# Side chains at the interface of a minibinder and D-ribose pyranase

The target was D-ribose pyranase from Eubacteriales: MTKSGILNPDLCSAIAEIGHTEYFVIADPGLPLPNDVKVIDLTLVRGIPSFLDTLKAVTNELVVESYVLADEMKTVSPQLHDQTCDTLKGLPRRYVPHEELKKLLKDAKAIVRTGETTSFANIILVCGVNF

The starting design was a 94-residue minibinder: GKIYDFTLKLKAKNGKEYTDKVKLKENEPKEKDYDGKISAHLMLRIENGKKKLKLAIFDKDDDLLSSAEDISDVDAKPVLKLNGKKFTAEISQN

The site was a mostly helical patch of the target. Nonpolar V76 and P78 lay among polar T75, Q79 and H81 and charged D71, E72, K74 and D82, with strand residues R93 and Y95 alongside. The binder faced it with strands 4, 5 and 6 and nearby loops. Every structure and outcome here was a computed view of that interface, not a laboratory measurement.

Each round made one or two swaps in the working design, the best binder up to that point.

## The loop after strand 5 and its neighboring strands

Round 1 placed L64V on the binder, and predicted affinity decreased relative to the working design. In its loop, the binder's L64 had rested against target P78 and Q79. Valine is shorter and may have fallen short of them. The variant could not be placed reliably on the target, so its own contacts were unknown.

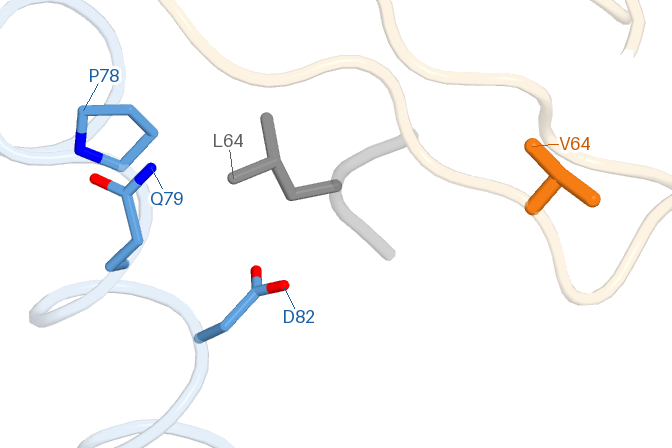
L64V overlaid on the earlier pose, with the old side chain gray, the new one orange, and target P78, Q79 and D82 blue. In every panel, a dashed line is a polar contact in that particular model; the description keeps to bonds found in a majority of the models.

Introduced in round 2, H41Y was a setback for predicted binding. On binder strand 4, H41 had lain against target K74 and T75. No dependable pose emerged for the tyrosine variant, whose larger ring may have crowded that spot.

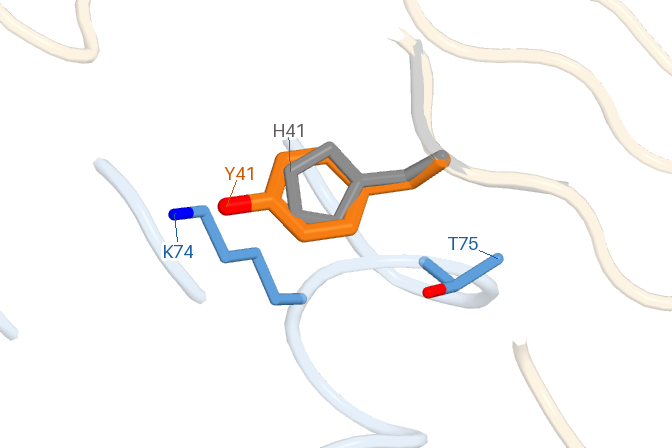
H41Y overlaid on the earlier pose, beside target K74 and T75.

For K54S/D62Y, round 3 computed weaker binding. The binder's K54, on strand 5, had touched target V76 and P78 and hydrogen-bonded to the V76 backbone. Its loop residue D62 had formed salt bridges with target K74 and R93. Serine lacks lysine's reach and tyrosine lacks aspartate's charge, so either swap could have accounted for the uncertain pose that resulted.

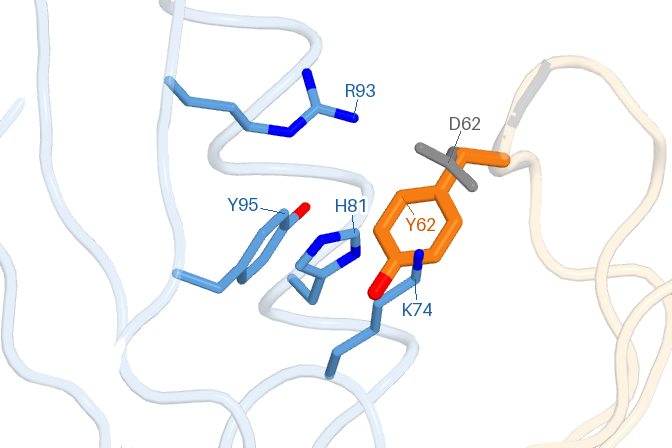
D62Y overlaid on the earlier pose, near target K74, H81, R93 and Y95.

In round 4, the predicted affinity of D62N came out behind that of the working design. Asparagine keeps roughly the shape of aspartate but cannot form salt bridges with target K74 and R93. That so modest a swap left no reliable pose suggested that the charge mattered.

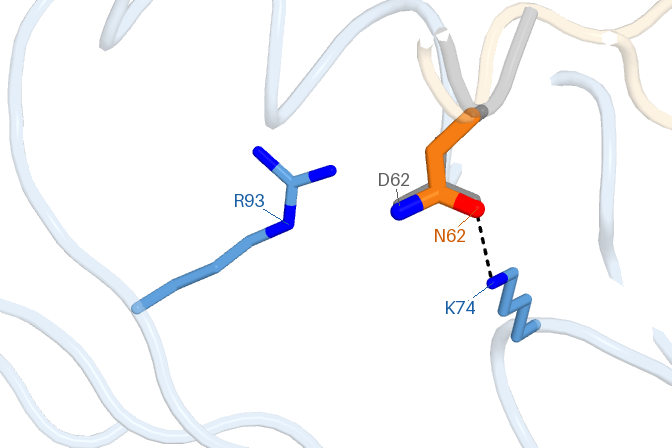
D62N beside target K74 and R93.

In round 5, H41Y/D62L made a poorer predicted binder. It enlarged the ring beside target K74 and T75 and put a hydrocarbon where an acid had met K74 and R93. The complex was too uncertain to read, although H41Y had already been unfavorable alone.

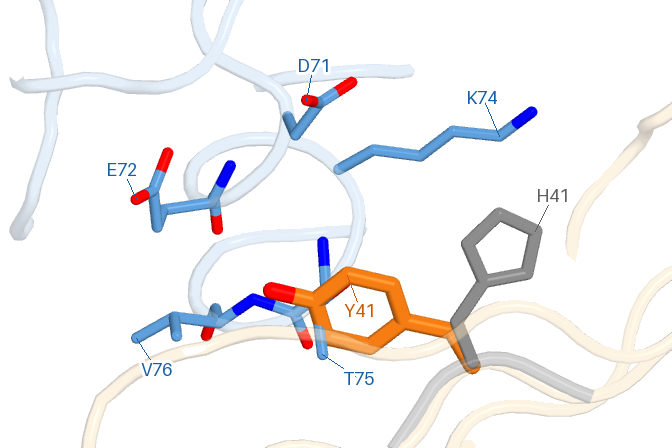
H41Y overlaid on the earlier pose, among target D71, E72, K74, T75 and V76.

Round 6 put L64R on the binder, and modelled affinity fell. A long, charged side chain replaced the leucine that had covered target P78 and Q79, and the binder found no clear placement. Arginine was plausibly a poor partner for the nonpolar proline ring.

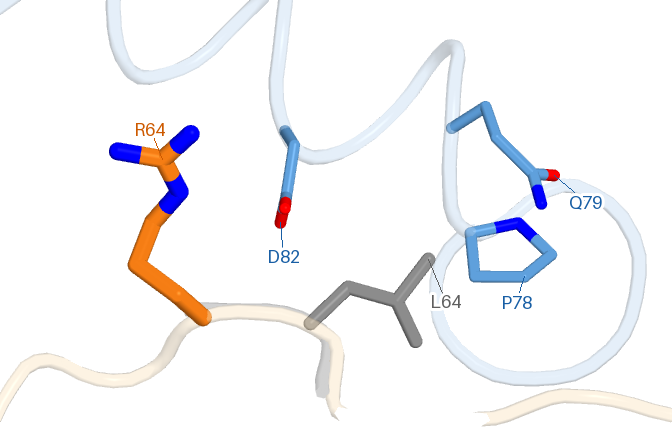
L64R overlaid on the earlier pose, facing target P78, Q79 and D82.

Introduced in round 7, L64F was a predicted setback. Phenylalanine kept a hydrophobic group available for target P78 and Q79, yet gave no trustworthy pose. Together with the valine result, this suggested that leucine's size and shape counted as well as its greasiness.

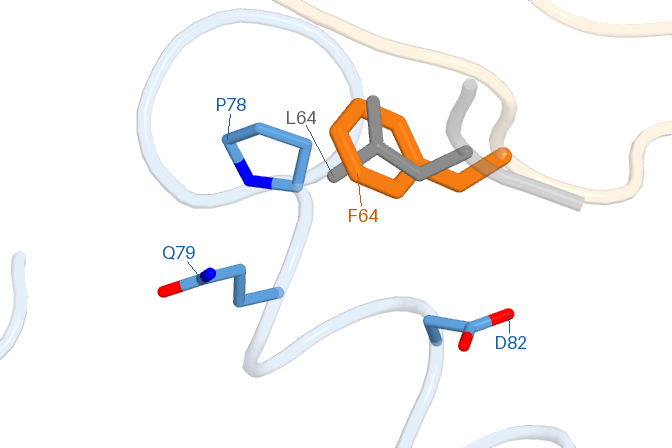
L64F facing target P78, Q79 and D82.

For P29S/L64N, round 8 computed weaker binding. The binder's P29, in another loop, had touched target E72, while its L64 had met P78 and Q79. Both swaps traded nonpolar surface for polar groups, and the pose became doubtful. Their separate effects could not be told apart.

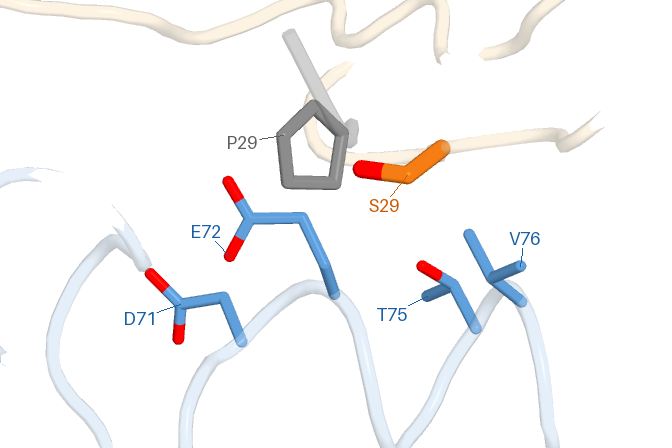
P29S near target D71, E72, T75 and V76.

## The strand face and the loop at P29

In round 9, the expected affinity of F58I trailed that of the working design. On binder strand 5, F58 had leaned on target K74 and P78. Isoleucine branches close to the backbone and perhaps lacked the reach, though there was no firm pose to confirm this.

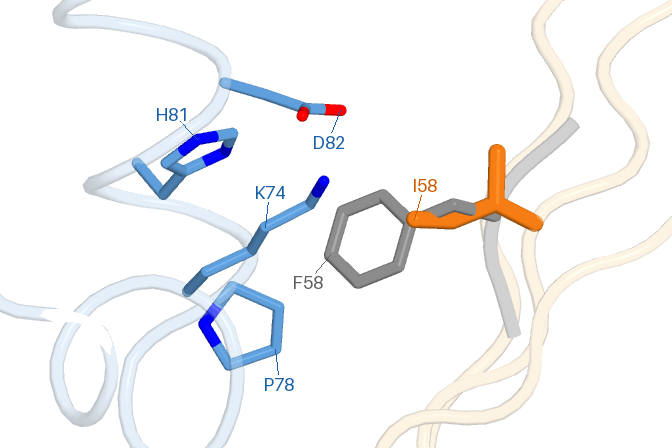
F58I overlaid on the earlier pose, with target K74, P78, H81 and D82.

In round 10, P29L made a roughly equivalent predicted binder. Leucine reached target D71 and T75 as well as E72, which proline had touched. The binder's H41 gained a hydrogen bond to target T75 but left K74, its A56 shifted from target P78 to T75, and its D62 lost the salt bridge to target R93. Gains and losses apparently cancelled, and the swap was not kept.

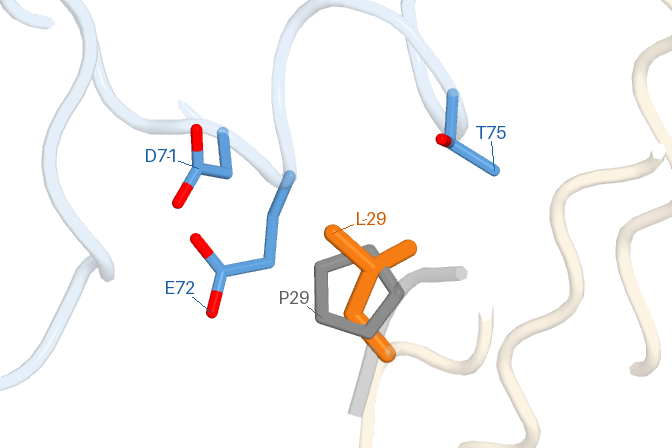
P29L with target D71, E72 and T75.

Round 11 placed H41Y/F58T on the binder, and predicted affinity decreased. Both original rings had touched target K74, with histidine also meeting T75 and phenylalanine P78. The variant had no convincing pose. Short threonine may have given up packing, but H41Y alone could have explained the decline.

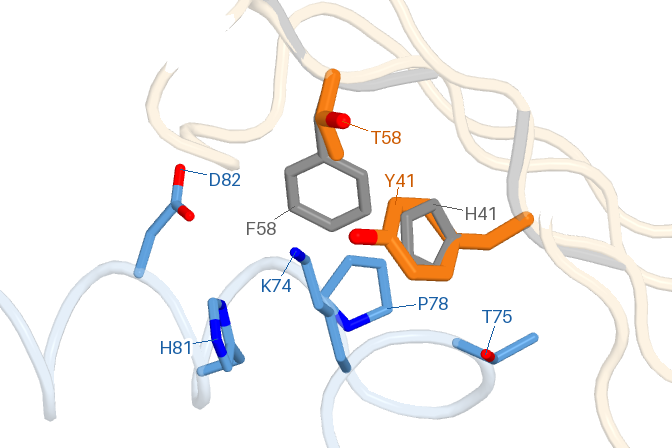
H41Y/F58T overlaid on the earlier pose, with target K74, T75, P78, H81 and D82.

Introduced in round 12, M43Y/F58W set predicted binding back. The binder's flexible M43, on strand 4, had fitted against target E72 and V76, and its F58 against K74 and P78. The bulkier replacements left the placement unresolved, possibly because one or both crowded the helical surface. The starting sequence remained the working design.

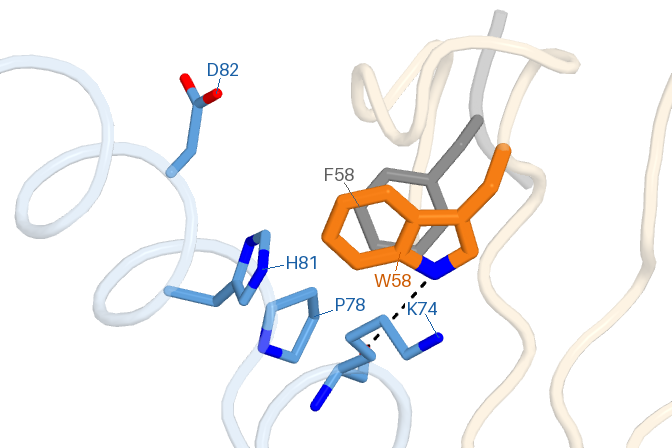
F58W near target K74, P78, H81 and D82.

## Charged side chains facing target D82 and V76

For D63H, round 13 computed tighter binding. The binder's loop residue D63 had sat close to target D82, acid beside acid. Histidine only grazed target D82 and D86, so the gain probably came from relieving repulsion more than from new packing. D63H entered the working design.

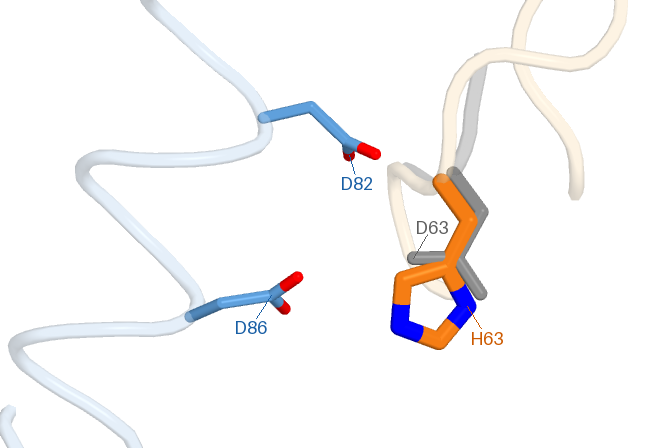
D63H near target D82 and D86.

In round 14, the predicted affinity of R45E came out far behind that of the new working design. On binder strand 4, R45 had lain against target V76. Glutamate offers less hydrocarbon to a valine and brings negative charge toward a site that already carries several acids. Either could have hurt, but the pose was too uncertain to say.

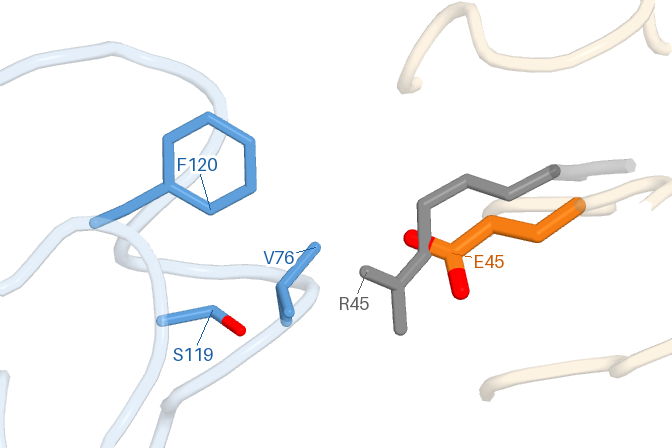
R45E with target V76, S119 and F120.

In round 15, R45W made a better predicted binder. Tryptophan packed against target V76 just as arginine had, so the contacts alone did not explain the gain. Its broad, uncharged ring may have buried the valine more effectively. R45W was carried forward with D63H.

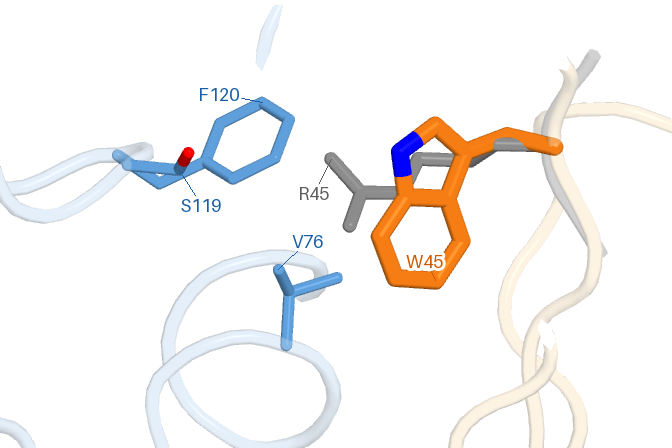
R45W with target V76, S119 and F120.

## Around target K74

Round 16 put F58M on the binder, and predicted affinity about matched that of the working design. Methionine kept the contact with target K74 and lost the one with P78, while the binder's D62 gained packing against K74. A long, flexible side chain could apparently stand in for the ring where isoleucine had not. The working design retained F58.

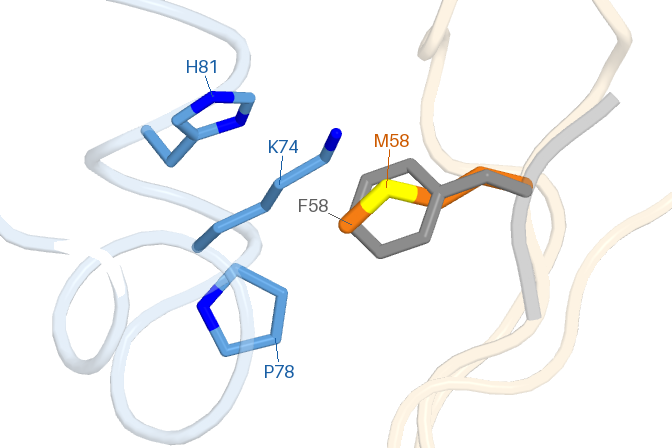
F58M beside target K74, P78 and H81.

Introduced in round 17, L42A/F58Y was an improvement for predicted binding. Binder position 42, on strand 4, only brushed target T75 before and after. Where F58 had met target K74 and P78, Y58 lay against K74 and H81 and hydrogen-bonded to both the K74 backbone and H81. The binder's S67, on strand 6, also gained contact with target P78. Tyrosine's hydroxyl offered a plausible explanation, but neither swap was tried alone, so the credit belonged to the pair. Both were kept.

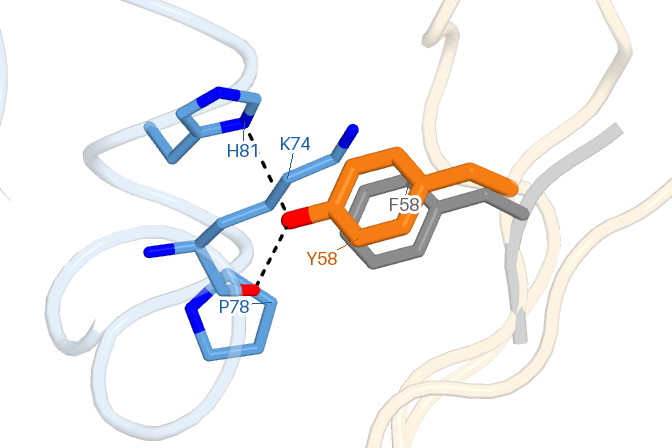
F58Y beside target K74, P78 and H81.

For D62T, round 18 computed far weaker binding. Neutral threonine could not replace aspartate's salt bridges with target K74 and R93, and no credible pose remained. As with asparagine, the missing charge was the likely cause, and the binder kept D62.

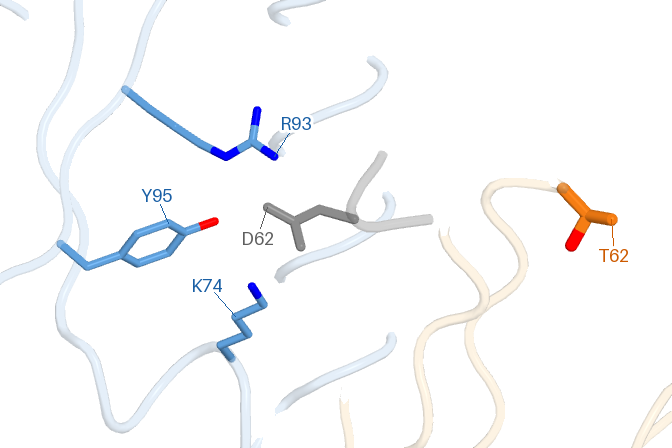
D62T overlaid on the earlier pose, near target K74, R93 and Y95.

## The whole interface

The best design overall carried L42A/R45W/F58Y/D63H and was predicted to bind far better than the start.

Its sequence was: GKIYDFTLKLKAKNGKEYTDKVKLKENEPKEKDYDGKISAHAMLWIENGKKKLKLAIYDKDDHLLSSAEDISDVDAKPVLKLNGKKFTAEISQN

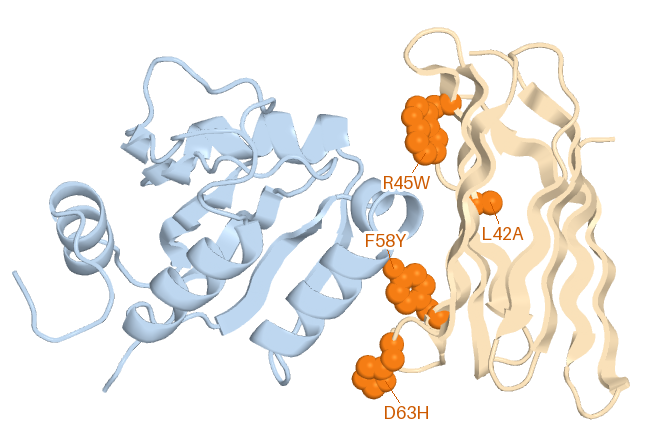
The final complex, with the target pale blue, the binder pale orange, and the side chains changed by L42A/R45W/F58Y/D63H as orange spheres.

The predictions favored a binder that covered target V76 and P78 with well-fitted nonpolar surface. Tryptophan at binder position 45 did better than arginine, and glutamate did far worse. At position 64, leucine outperformed smaller, aromatic and charged replacements, and in the final complex it also touched target D82 and made a backbone hydrogen bond to it. The binder's M43, K54 and A56 completed this cover, with its S67 hydrogen-bonded to target Q79, although none of these was varied alone.

Near target K74, the predictions favored reach at binder position 58. Phenylalanine or methionine served, and hydrogen-bonding tyrosine, accompanied by A42, did best. They argued against isoleucine there and against enlarging the binder's H41 to tyrosine, while position 29 accepted proline or leucine.

The neighboring acids of the binder loop called for opposite treatment. The predictions favored keeping aspartate at 62, opposite target K74 and R93, where every variant with a neutral replacement fared worse. At 63, opposite target D82, they favored histidine over a like charge.